# Mutating a minibinder against a DUF1896 family protein

The target is a DUF1896 family protein from Muribaculaceae.

Target sequence: MKNTLDAYIRFLSNFLSRNNYPEAEDLSFINARADQAYELFWEARRGGVDVPTAEELAMIALMQGYESDSFDTLVREILSDYCPEEGYDFFISDMDDVLEEYRVRYSPDLYPVYSVEYEAFKAELLGVIDDYFTTYFH

Starting binder: SEEEEERELAFWRLVKDFSQFLRENGLEDAPYDEKRALLEEFLREHGLDPDEVPEEIRAALDWFESL

All structures and binding effects here come from computation, and none has been measured.

## W12Y, K16Q, Q20A, R23E

All four mutations sit in the binder's helix 1. W12 lies against target residues P84, E86, G87, F90 and F91. K16 touches the target's F90, Y136 and F137 and forms a salt bridge with its D94, while Q20 rests on Y136 and R23 hydrogen-bonds to the T135 backbone.

Predicted affinity falls sharply, and the starting design remains the incumbent, the best so far. The mutant has no reliable pose. Shrinking an aromatic while removing two positive charges probably costs too much, though the effects cannot be separated.

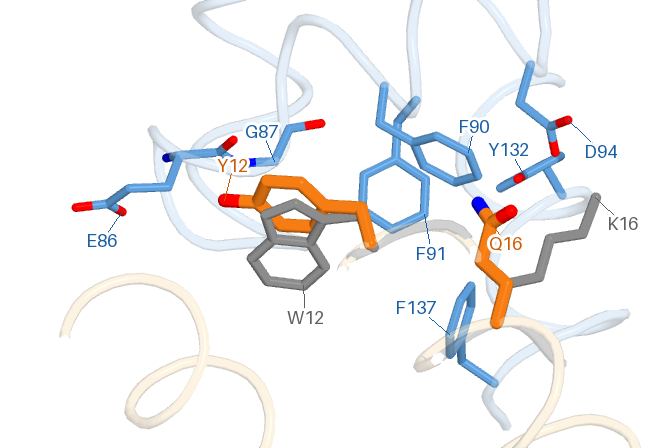
W12Y and K16Q overlaid on the earlier pose near target F90, F91 and D94, with old side chains gray, new ones orange and target residues blue. In every panel, a dashed line is a polar contact in that particular model; a bond that most other predictions lack is treated as absent in the text.

## L67Q

The binder's last residue, L67, leans on target H138. Swapping it for glutamine is predicted to be harmful, so the leucine stays. No dependable pose emerges. Lost nonpolar contact could be the cause, at least in this background.

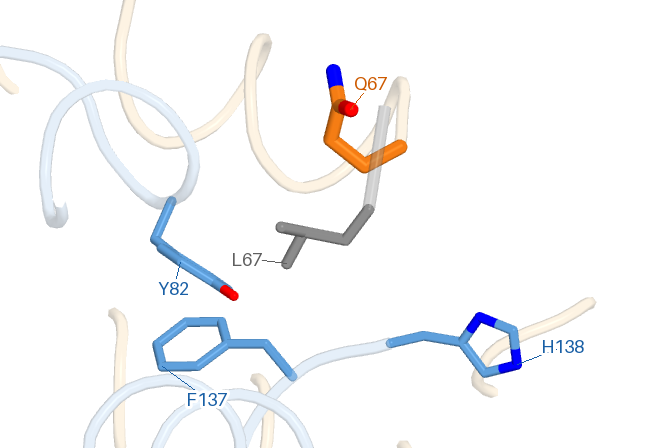
L67Q with target Y82, F137 and H138.

## E28Q, P54R, W63F, L67Q

Binder residues E28, in a loop, and P54, in helix 3, have no lasting target contact. W63, also in helix 3, covers the target's Y82, C83, P84, F91, F133 and F137 and hydrogen-bonds to the Y82 backbone. L67 touches H138.

Predicted affinity rises substantially, and all four mutations enter the incumbent. F63 keeps most of the hydrophobic patch, giving up F91 and the hydrogen bond. Q67 hydrogen-bonds to target H138, and binder L9 picks up D89. Phenylalanine may fit more easily, and E28Q and P54R make the binder less negative against an acidic target, but neither idea is isolated. Since L67Q alone was predicted to hurt, its effect may depend on its company.

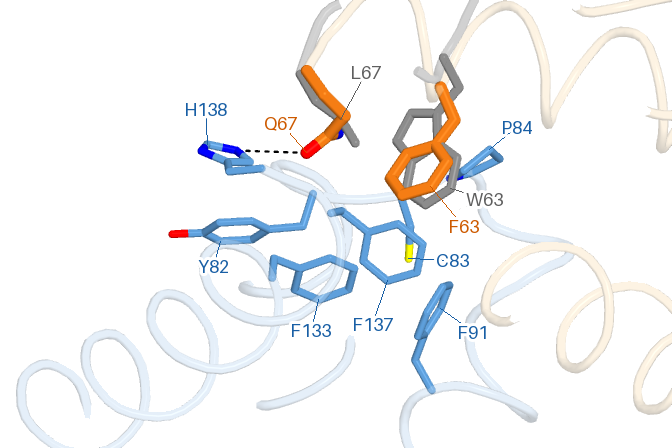
W63F and L67Q among target Y82, P84, F133, F137 and H138.

## K16R, R23P, F63G, Q67K

In the incumbent, K16 pairs with target D94, R23 bonds to the backbone of T135, Y136 and H138, F63 fills the hydrophobic patch, and Q67 bonds to H138.

The combination is predicted to be very harmful and is dropped. Its placement is uncertain. Proline disrupts helices and glycine leaves no side chain for the patch, so the conservative K16R cannot be judged here.

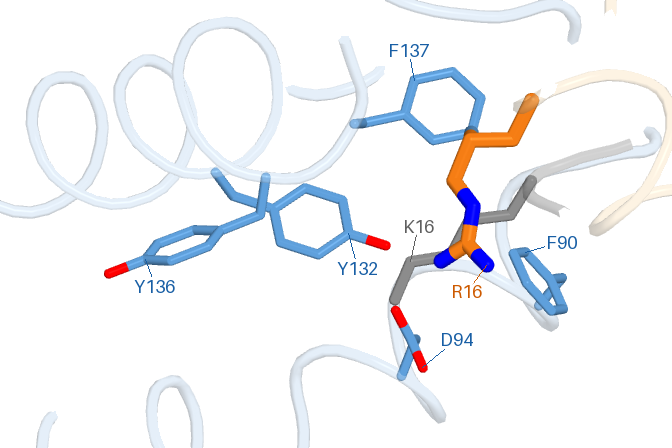
K16R near target F90, D94, Y136 and F137.

## V15T, S19T, R23Q, F64L

Binder V15 and F64 only graze target F137. S19 sits against that ring and hydrogen-bonds to the Y136 backbone, near the bonds made by R23.

Predicted affinity drops steeply, leaving the incumbent in place. T19 still touches F137 but loses its hydrogen bond, Q23 merely brushes H138, and Q67 loses its bond too. T15 makes no stable contact, and L64 remains marginal. The likely cost is the loss of polar contacts to the target's C-terminus.

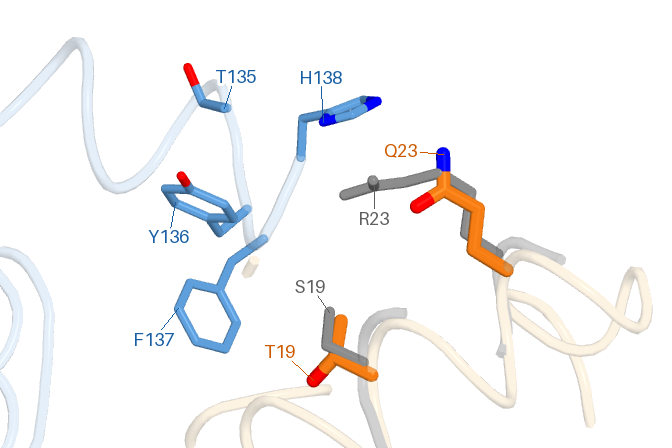
R23Q and S19T beside target T135, Y136, F137 and H138.

## F64H

F64, in helix 3, has only slight contact with target F137. With histidine there, predicted affinity falls a long way, and the mutation is discarded.

H64 has no persistent contact, and the binder shifts: R13 reaches target F137, K16 trades F90 for F91 and the Y132 backbone, and W12 loses its bond to the E86 backbone. Perhaps this position needs a nonpolar side chain to keep the binder's helices seated.

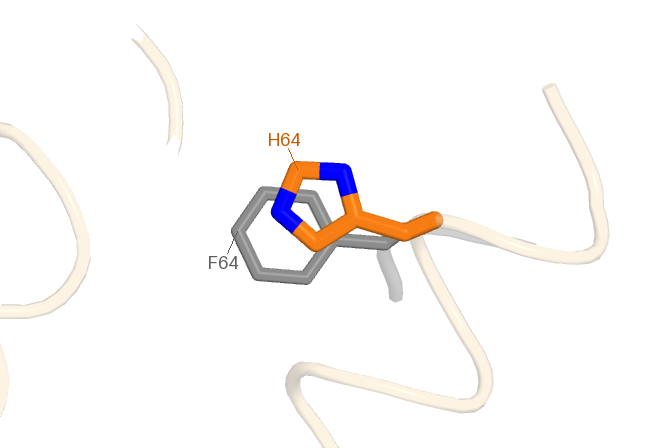
F64H, with the old binder overlaid on the new pose and no target residue close enough to draw.

## R13Y

Binder R13 lies along target F90 and forms a salt bridge with D94. Tyrosine is predicted to be strongly harmful, so arginine stays.

Y13 still meets F90, but the salt bridge disappears, as do the binder's L9 contact with D89 and Q67 bond to H138. Covering F90 apparently does not make up for the missing charge.

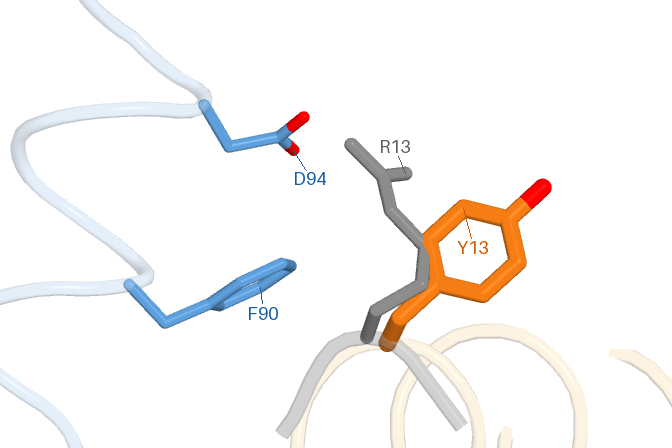
R13Y next to target F90 and D94.

## E8S, K16E, R23F, F63A

E8, in helix 1, touches target E86. K16 pairs with D94, R23 bonds to the target's C-terminal backbone, and F63 occupies the hydrophobic patch.

A large fall in predicted affinity rules this mutant out, and no trustworthy pose is found. Plausibly, E16 repels D94, F23 cannot donate side-chain hydrogen bonds, and A63 leaves a cavity.

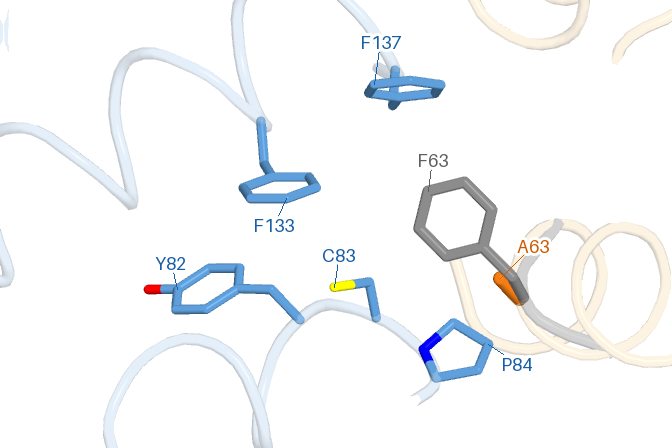
F63A overlaid on the earlier pose, with target Y82, C83, P84, F133 and F137.

## R13I

This mutation again replaces the arginine that touches target F90 and D94. Predicted affinity falls heavily and R13 is retained, with the mutant's pose unresolved. Both an aromatic and an aliphatic substitute now fare poorly, which suggests that positive charge matters here.

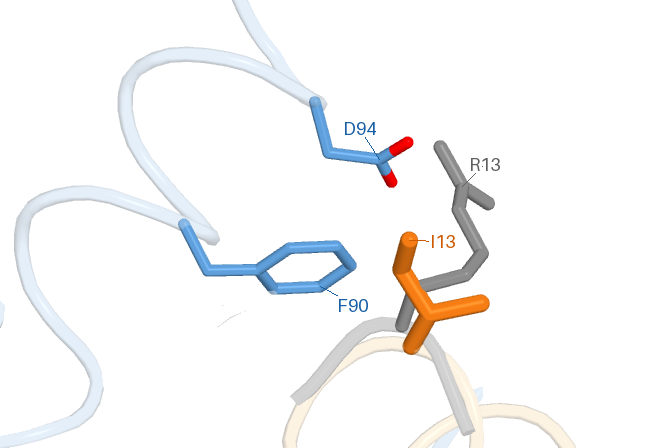
R13I with target F90 and D94.

## K16T, S19A, R23Q, Q67R

All four original residues make polar contacts with the target: K16 with D94, S19 and R23 with the C-terminal backbone, and Q67 with H138.

Together the mutations are predicted to be very harmful, and none is kept. The mutant cannot be placed with confidence. Threonine cannot form the salt bridge, nor alanine the hydrogen bond, so helix 1 probably loses much of its hold.

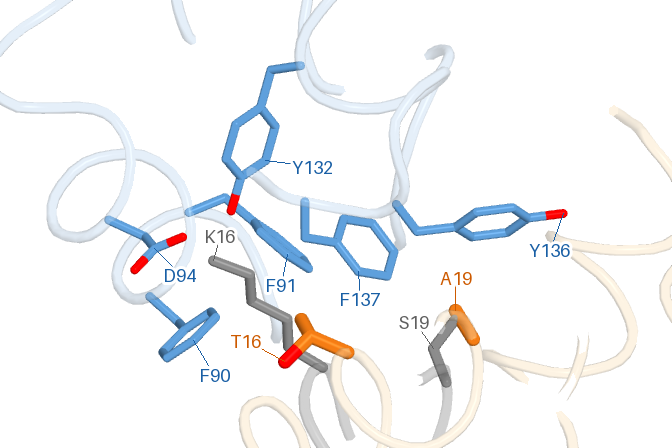
K16T and S19A near target F90, D94, Y136 and F137.

## E8N, R23N, F63L, Q67R

Going in, binder E8 touches target E86, R23 bonds to the C-terminal backbone, F63 spans the patch from Y82 to F137, and Q67 bonds to H138.

This set is predicted to be harmless but no real improvement, so the incumbent stands. N23 only skims H138, and L63 keeps just F137. In exchange, N8 hydrogen-bonds to the E86 backbone, R67 lies against Y82 and bonds to T134, and binder F64 settles onto F137. The gains seem to offset the losses, so neither R23 nor F63 looks indispensable.

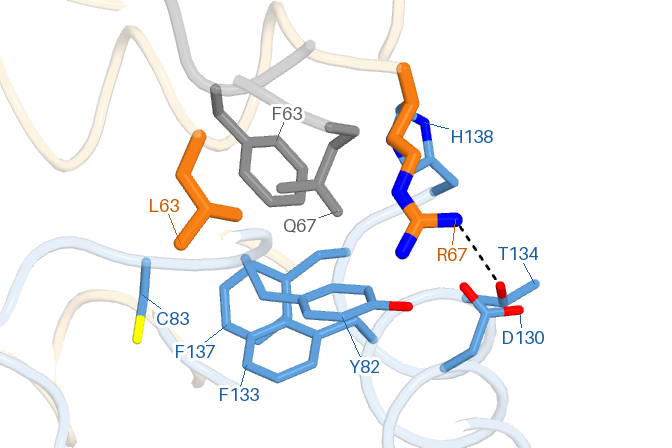
F63L and Q67R among target Y82, F133, T134, F137 and H138.

## K16M

Binder K16 runs past the target's F90, Y136 and F137 rings and pairs with D94. Methionine, similar in length but uncharged, lowers predicted affinity greatly and is rejected.

No convincing pose remains. This single mutation is the clearest hint that a nonpolar chain alone is insufficient at position 16 and that the salt bridge matters.

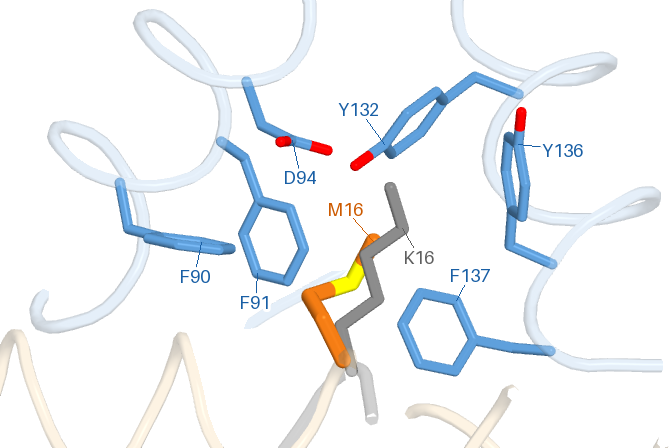
K16M amid target F90, F91, D94, Y136 and F137.

## L9R

L9, early in helix 1, contacts target D89 and F90. Arginine there is predicted to be highly harmful, and the incumbent is unchanged.

R9 hardly reaches F90 and forms no salt bridge with D89. Farther away, binder F63 loses F133 and F137 and Q67 loses its H138 bond, although F64 gains F137. Leucine's nonpolar contact likely helps set the binder's angle, so a nearby acid is not reason enough to add a positive charge.

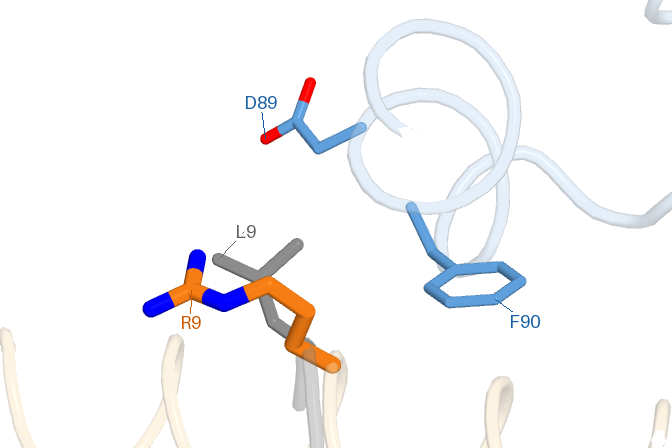
L9R beside target D89 and F90.

## F64L

Here the binder's F64, on the fringe of target F137, becomes leucine with no other mutation. Predicted affinity rises, and this mutant becomes the incumbent.

L64 makes firm contact with F137, and its neighbor F63 now reaches F91. Q67 gives up its H138 bond and instead meets the Y82 backbone and F137. Leucine seems to let helix 3 fit more closely while staying nonpolar, unlike histidine. The earlier mutant containing F64L probably suffered from its other mutations.

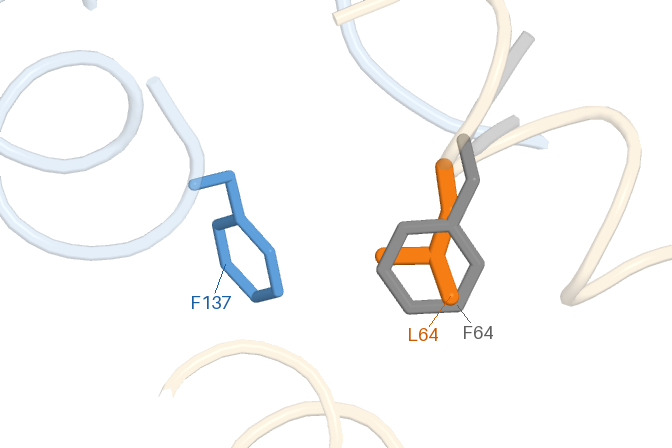
F64L with target F137.

## L9D, Q28E, R58E, F63W

In the new incumbent, L9 touches target D89 and F90, Q28 hydrogen-bonds to the H138 backbone, and F63 covers the patch, F91 included. R58, in helix 3, has no regular target contact.

Predicted affinity falls markedly, so these mutations are dropped. D9 keeps only faint contacts, E28 loses its bond, and Q67 leaves Y82 and F137. W63 covers the same patch and bonds to the Y82 backbone, so suspicion falls more on the three added acids, which an acidic target may repel.

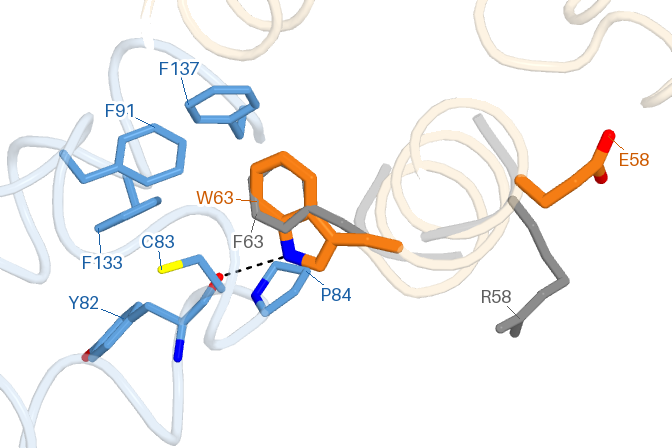
F63W and R58E, with target Y82, P84, F91, F133 and F137.

## E8I, F63Y, L64V, Q67M

Binder E8 just brushes target E86. F63 fills the patch, L64 rests on F137, and Q67 touches F137 and bonds to the Y82 backbone.

This mutant is predicted to be severely harmful and is set aside, with no credible pose to inspect. Tyrosine may bury a hydroxyl, valine has less reach and suits helices less well, and methionine cannot replace glutamine's hydrogen bond. Any of these could contribute.

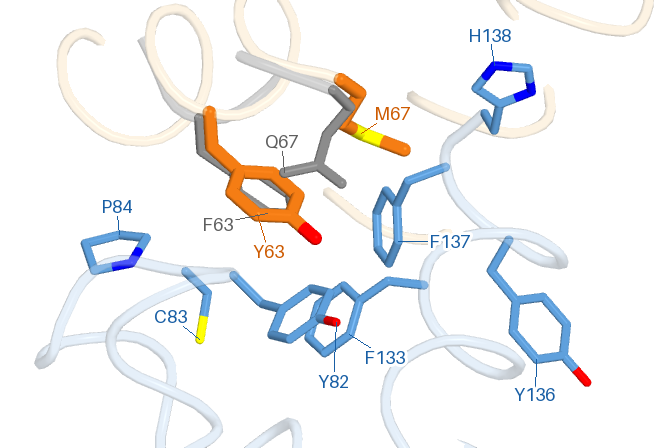
F63Y and Q67M overlaid on the earlier pose near target Y82, F133, F137 and H138.

## L9I, K16S, S19L, Q28T

Binder L9 contacts target D89 and F90, K16 pairs with D94, and S19 and Q28 bond to the backbone of Y136 and H138, respectively.

Down goes predicted affinity, by a wide margin, and the incumbent holds. The binder docks differently: I9 meets F90 and D94, S16 moves to Y82 and F133, L19 grazes D81 and Y82, and T28 has no lasting contact. Losing the salt bridge and backbone bonds probably lets helix 1 slip.

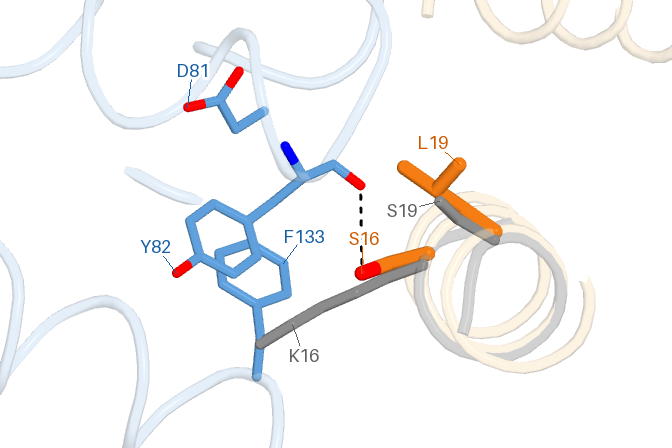
K16S and S19L near target D81, Y82 and F133, with the old binder overlaid on the new pose.

## The best design and what the target wants

The best design carries E28Q, P54R, W63F, F64L and L67Q. Its predicted affinity is far above that of the start, and its interface is modelled with confidence.

Final binder: SEEEEERELAFWRLVKDFSQFLRENGLQDAPYDEKRALLEEFLREHGLDPDEVREEIRAALDFLESQ

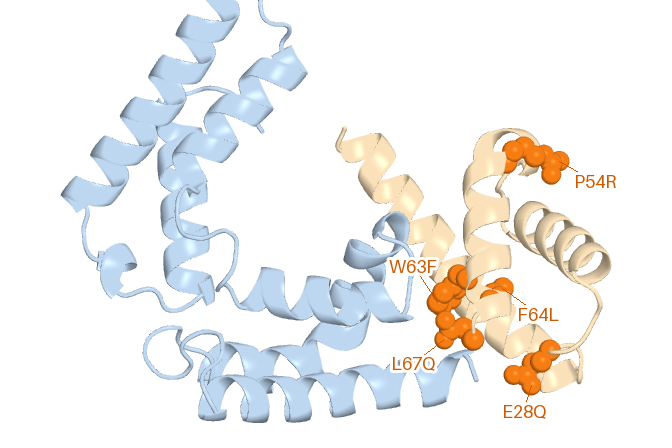
The whole final complex, with the target pale blue, the binder pale orange and side chains that differ from the start as orange spheres.

On the binder's helix 1, the predictions favor leucine at 9 against target F90, lysine at 16 paired with D94, and arginine at 13, although its own salt bridge is absent from the final model. W12 covers target P84 to F91 but was never mutated alone. S19, R23 and Q28 provide hydrogen bonds to the target's C-terminal backbone, with R23 apparently replaceable when other contacts compensate.

On helix 3, they favor a large hydrophobic residue at 63, phenylalanine in the best design, over target Y82, P84, F91, F133 and F137, and leucine at 64 against F137. What suits position 67 seems to depend on its neighbors.

They argue against uncharged residues at 13 or 16, arginine at 9 and histidine at 64. With less certainty, since these came in combinations, they also disfavor tiny side chains at 63, proline within helix 1 and extra negative charge.